Client: Which surface of the target does the binder cover?

Consultant: A mostly helical face of the lysozyme inhibitor LprI-like N-terminal domain-containing protein from Caballeronia glebae, where aliphatic and aromatic side chains lie among charged ones. Every structure and outcome here is a model prediction, and experiments might show something different.

Client: The target sequence is MFKMTIACIFVSCFLSGWASAASMCSSSITKNLESCAKSNFELADQGLNKRYREVASRLSEGDRSLLVAAQREWVRHKERTCQEAYESALPGQEAEIDRWTCLDQMTRTRTSELNYIDSGMGGDGFFRAVDIISRYYEHGDRNRFISKLVADSTRDESRDWQEYVRDTCILSARQTHEEENTCIARQQFYRY

The starting design, a 64-residue minibinder, is MTDEEKIRELVEKLKADRSKPMKEFKEFTDEDYKKVAEFLFKHGLPLTKQNFIAAGREYKREKQ

The first round changes histidine 43 to asparagine, proline 46 to alanine and isoleucine 53 to valine. His43, in the binder's third helix, touches target Ile132 and Tyr136 and hydrogen-bonds to the latter. The other two have no lasting contact. What happens?

Consultant: The variant outperforms the start in silico and becomes the working design. Asn43 keeps only Ile132, while Ala46 and Val53 make no steady contact. The hydrogen bond to Tyr136 seems dispensable, but no single replacement can be credited.

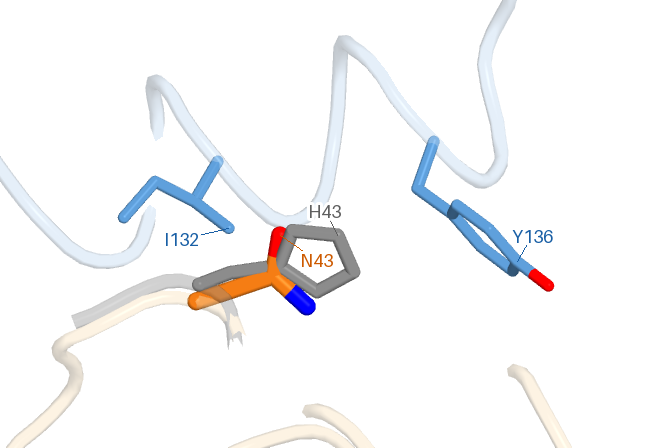
Histidine 43 to asparagine beside target Ile132 and Tyr136, with the old side chain gray, the new one orange and target residues blue. These views use one predicted model apiece and draw its polar contacts as dashes; the discussion ignores those that don't recur across predictions.

Client: What about asparagine 43 to serine, alanine 54 to valine and glutamate 58 to aspartate? Asn43 meets target Ile132. In the binder's fourth helix, Ala54 touches target Phe189, and Glu58 lies against Tyr137 and Phe145, forming a salt bridge with Lys148 near the like-charged Glu138.

Consultant: Together they are predicted to weaken binding greatly, and the binder has no reliable placement. Aspartate may fall short of Lys148, and branched valine may crowd Phe189, but the effects cannot be separated.

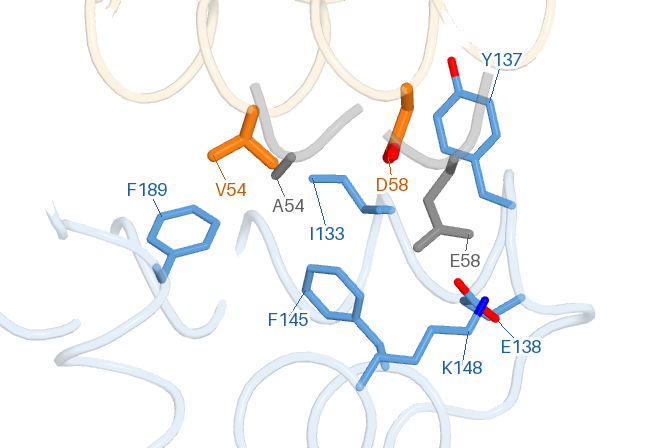
Glutamate 58 to aspartate and alanine 54 to valine, with target Tyr137, Phe145, Lys148 and Phe189.

Client: Take phenylalanine 39 to glutamine, asparagine 43 to aspartate and alanine 54 to tryptophan. Phe39, in the third helix, rests against target Ile132, Tyr136 and Tyr137; the others touch Ile132 and Phe189, respectively.

Consultant: This is computed to be highly unfavorable, with no dependable binding arrangement. Losing an aromatic ring, putting charge beside Ile132 or adding bulk at Phe189 could each be responsible.

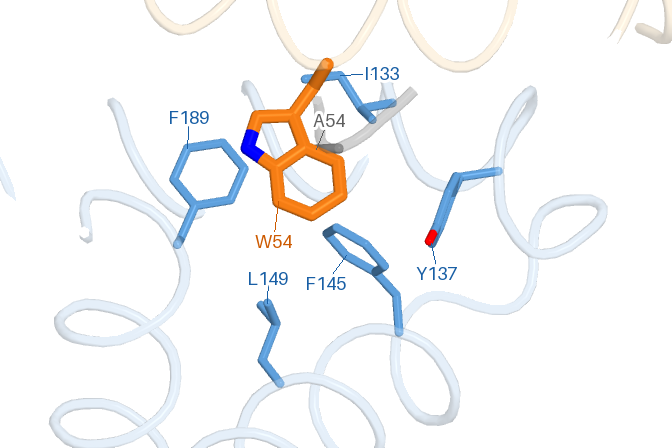
Alanine 54 to tryptophan among target Ile133, Tyr137, Phe145, Leu149 and Phe189.

Client: And glutamine 50 to tyrosine, alanine 54 to tryptophan and glutamate 58 to leucine, all in the fourth helix? Gln50 contacts target Phe189 and Tyr190, Ala54 meets Phe189, and Glu58 reaches Tyr137, Phe145 and Lys148.

Consultant: That underperforms by a wide margin in silico, and the binder sits differently. Tyr50 touches target Tyr190 and hydrogen-bonds to Thr109, but Trp54 and Leu58 find no steady partner. The enlarged helix face probably no longer fits its original site.

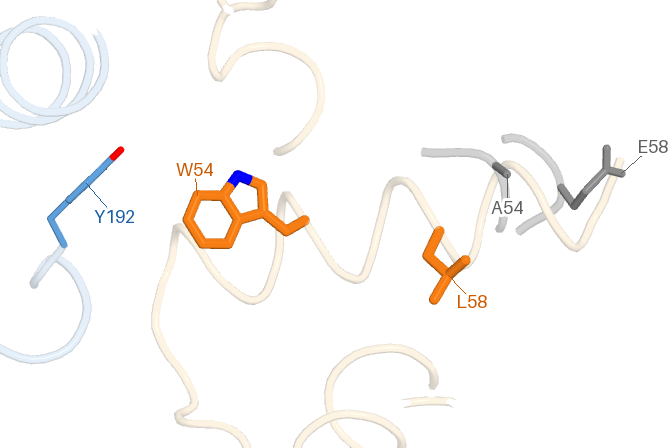
Glutamate 58 to leucine and alanine 54 to tryptophan, with the old binder laid onto the new pose and target Tyr192 drawn.

Client: How does leucine 45 to tyrosine fare alone? Leu45, in the loop between the third and fourth helices, nestles against target Arg128, Ala129 and Ile132.

Consultant: It is predicted to be severely damaging, leaving no trustworthy pose. A long, flat ring with a hydroxyl presumably suits this nonpolar spot less well than compact leucine.

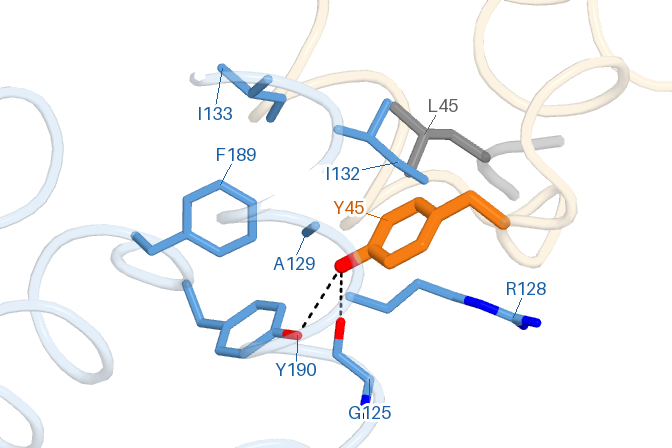
Leucine 45 to tyrosine near target Arg128, Ala129, Ile132 and Ile133.

Client: And leucine 45 to histidine, at that same patch?

Consultant: Predicted binding weakens sharply, and the binder's position is uncertain. Histidine is smaller than tyrosine, so ring shape or polarity may matter as well as size.

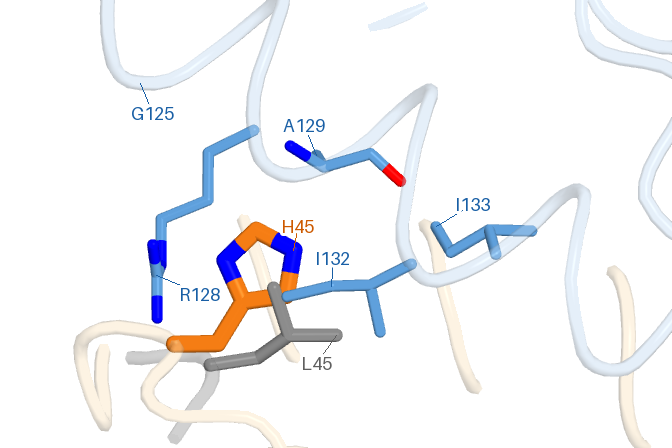
Leucine 45 to histidine beside target Arg128, Ala129 and Ile132.

Client: The next round combines phenylalanine 39 to leucine, leucine 45 to glutamine and glutamate 58 to tyrosine. These positions cover the target's Ile132 and neighboring tyrosines, the Ala129 patch and the Lys148 salt bridge, respectively.

Consultant: The combination is computed to be unfavorable, and the pose shifts. Leu39 loses target Tyr137, and Gln45 loses Arg128. Tyr58 touches Ile133, Tyr137 and Phe145 and hydrogen-bonds to Glu138, but cannot keep the salt bridge. Binder Lys20 gains target Glu84 and Ala85, while binder Arg18 loses its salt bridge with target Asp98. The new contacts apparently don't repay the losses, though flexible, neutral glutamine at least allows a pose here.

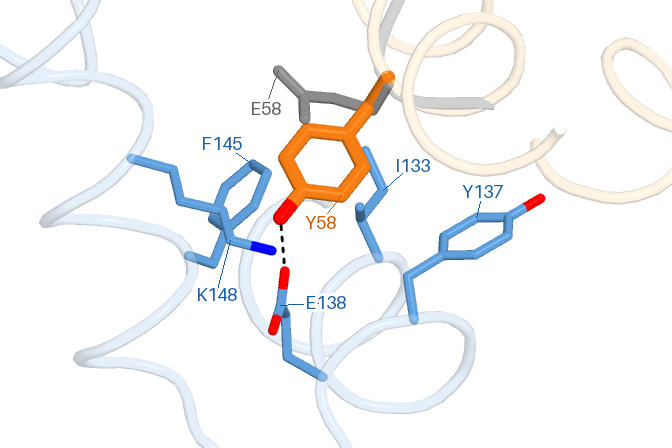
Glutamate 58 to tyrosine near target Tyr137, Glu138, Phe145 and Lys148, with the old binder laid onto the new pose.

Client: What of serine 19 to phenylalanine, proline 21 to isoleucine and leucine 45 to aspartate? Ser19, in a loop, and Pro21, in the second helix, both touch target Tyr192. Leu45 covers the Ala129 patch.

Consultant: The set is predicted to be very damaging, and no convincing pose emerges. Burying aspartate against nonpolar groups is probably costly, although the replacements near Tyr192 may contribute.

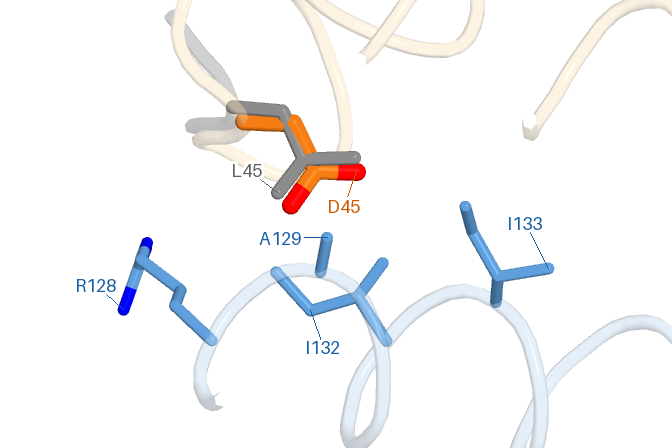
Leucine 45 to aspartate near target Arg128, Ala129 and Ile132, with the variant laid onto the earlier design's pose.

Client: What about leucine 45 to glutamate by itself, given that leucine touches target Arg128?

Consultant: It underperforms heavily in silico, without a settled placement. An acid might seem a natural partner for arginine, but this position likely needs nonpolar contact with Ala129, Ile132 and the arginine's hydrocarbon stem.

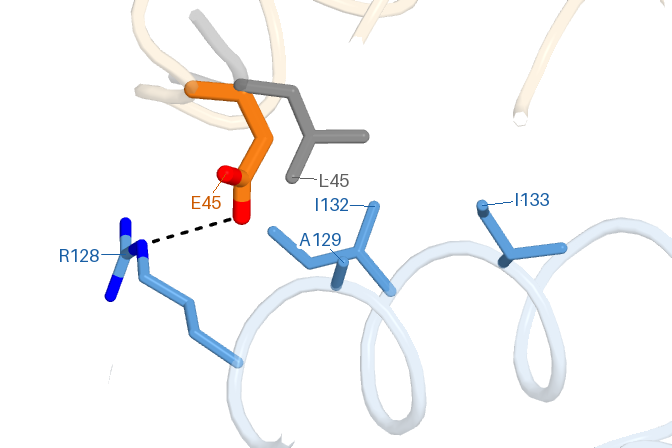
Leucine 45 to glutamate beside target Arg128, Ala129, Ile132 and Ile133.

Client: Consider asparagine 51 to histidine. In the fourth helix, Asn51 only grazes target Ala129 and Phe189.

Consultant: This is predicted to strengthen binding, so it enters the working design. His51 settles against Phe189, and that ring contact plausibly outweighs two losses: binder Ser19 leaves target Tyr192, and binder Gly44 drops its backbone hydrogen bond to target Arg128.

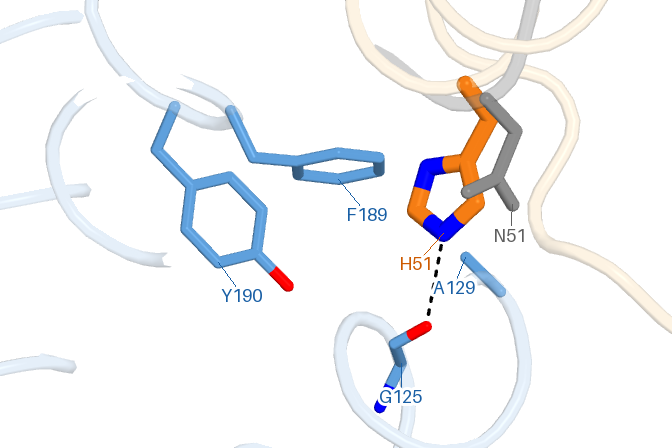
Asparagine 51 to histidine near target Gly125, Ala129, Phe189 and Tyr190.

Client: And glutamate 27 to glycine, at a loop position with no regular target contact?

Consultant: It is predicted to be tolerated, with essentially no change, and is not kept. Gly27 has no steady partner either. Binder Gly44 regains its hydrogen bond to target Arg128, with no evident benefit.

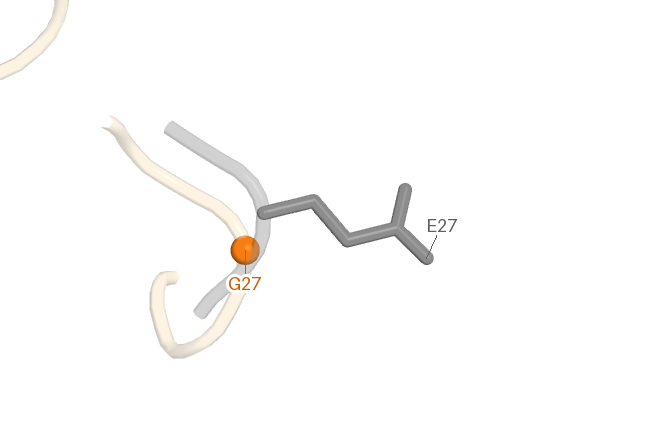
Glutamate 27 to glycine, with no target residue close enough to be drawn.

Client: Now histidine 51 to tyrosine, where the histidine leans on target Phe189?

Consultant: Tyrosine is computed to be unfavorable. Yet it touches target Ala129, Phe189 and Tyr190, and hydrogen-bonds to Tyr190 and the Gly125 backbone. Those contacts don't explain the result; perhaps the larger ring is strained here.

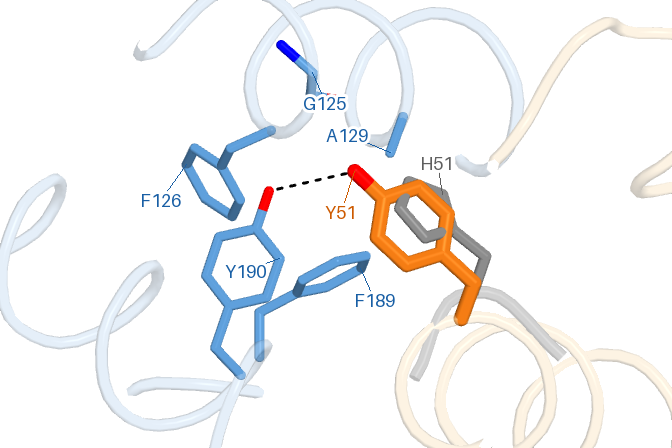
Histidine 51 to tyrosine among target Gly125, Phe126, Ala129, Phe189 and Tyr190.

Client: Then comes leucine 10 to phenylalanine, glutamate 24 to aspartate and histidine 51 to asparagine. Leu10 and Glu24, in the first and second helices, lack steady target contacts, while His51 touches Phe189.

Consultant: The trio is predicted to be advantageous, and all three go into the working design. Phe10 and Asp24 make no lasting contact, and Asn51 just brushes target Gly125, Ala129, Ile133 and Phe189. Binder Ser19 recovers target Tyr192, while binder Asn43 loses a backbone hydrogen bond to target Arg128. Since histidine beats asparagine when compared alone, the gain may come from Phe10 and Asp24 acting through the binder's fold, though the contacts don't establish that.

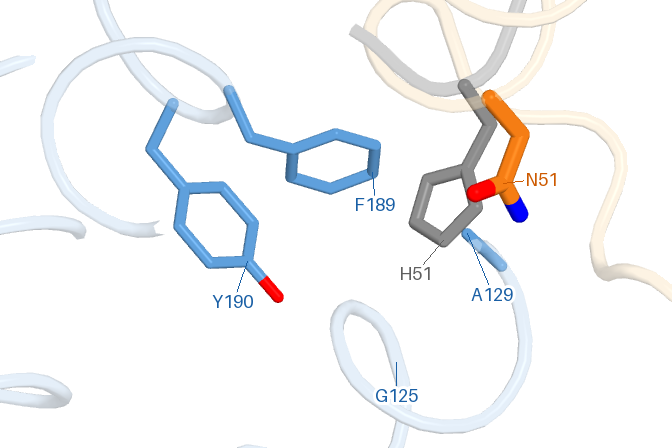
Histidine 51 to asparagine near target Gly125, Ala129, Phe189 and Tyr190.

Client: What about glutamate 12 to lysine, arginine 18 to aspartate and valine 53 to isoleucine? Only Arg18, in a loop, holds the target, touching Glu94 and forming a salt bridge with Asp98.

Consultant: The result is about level in silico, so the working design stands. None of the new residues has a steady contact, and binder Ser19 loses target Tyr192. Meanwhile, binder Arg57 pairs with target Asp152, and binder Glu58 gains target Ile133 and Glu138. Either those compensate or the Asp98 bridge matters little.

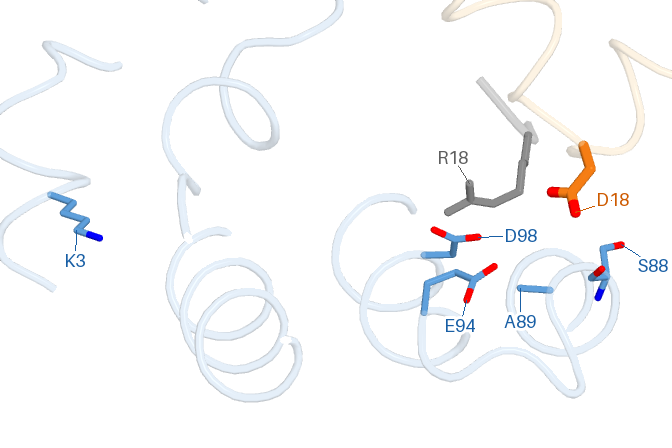
Arginine 18 to aspartate near target Ser88, Glu94 and Asp98.

Client: And lysine 13 to valine, asparagine 43 to phenylalanine and alanine 55 to glycine? Lys13, in the first helix, has no stable partner. Asn43 touches target Ile132, and Ala55, in the fourth helix, touches target Ile133.

Consultant: They are computed to be strongly unfavorable, with no credible docking position. Glycine removes the methyl facing Ile133 and may loosen the helix, while phenylalanine could crowd Ile132. The cause isn't isolated.

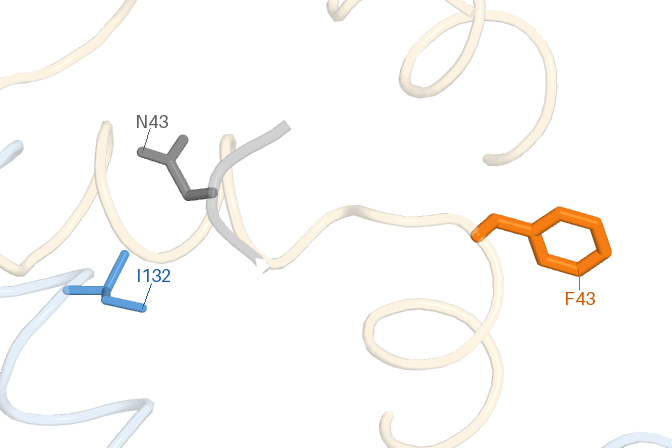
Asparagine 43 to phenylalanine beside target Ile132, with the variant laid onto the earlier design's pose.

Client: How about glutamate 9 to alanine, in the first helix and without a steady target contact?

Consultant: Predicted binding is effectively unchanged, and the replacement is not adopted. Ala9 also stays out of the interface, which probably explains the indifference.

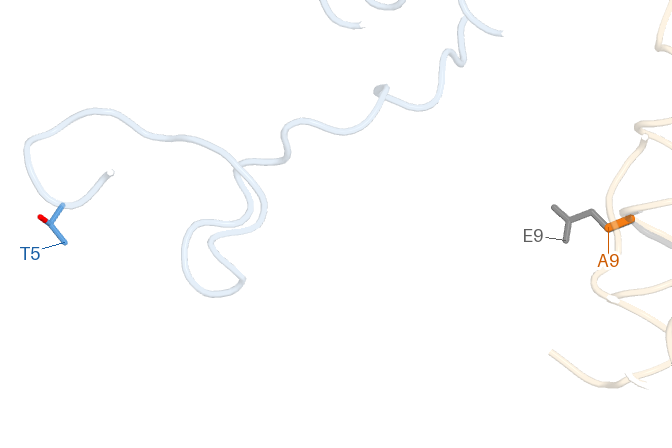
Glutamate 9 to alanine, with target Thr5 drawn.

Client: Which design is best overall?

Consultant: The working design from round thirteen, which far outperforms the start in silico and has a confidently predicted interface. It carries Phe10, Asp24, Asn43, Ala46 and Val53, with position 51 back at asparagine.

Its sequence is MTDEEKIREFVEKLKADRSKPMKDFKEFTDEDYKKVAEFLFKNGLALTKQNFVAAGREYKREKQ

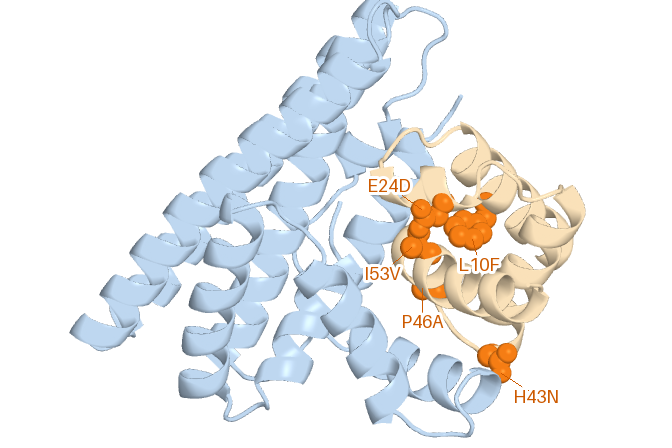
The final complex, with the target pale blue, the binder pale orange and side chains that differ from the start as orange spheres.

Client: So what does this target want from a binder?

Consultant: Most clearly, the predictions favor leucine at binder position 45, against target Arg128, Ala129 and Ile132. Polar rings and acids there are best avoided.

On evidence from combined replacements, they also favor aromatic Phe39 against target Ile132, Tyr136 and Tyr137, modest, neutral Asn43 beside Ile132, and small alanines at 54 and 55 facing Phe189 and Ile133. Likewise, Gln50 suits target Phe189 and Tyr190, and Glu58 has the length and charge to reach Lys148 across Tyr137 and Phe145.

Binder position 51 accepts asparagine or histidine, while tyrosine is disfavored despite its extra contacts. Arg18 appears replaceable, and positions away from the interface may still matter. Overall, the predictions favor a snug nonpolar center, without added bulk along the fourth helix or charge buried against the Ala129 patch.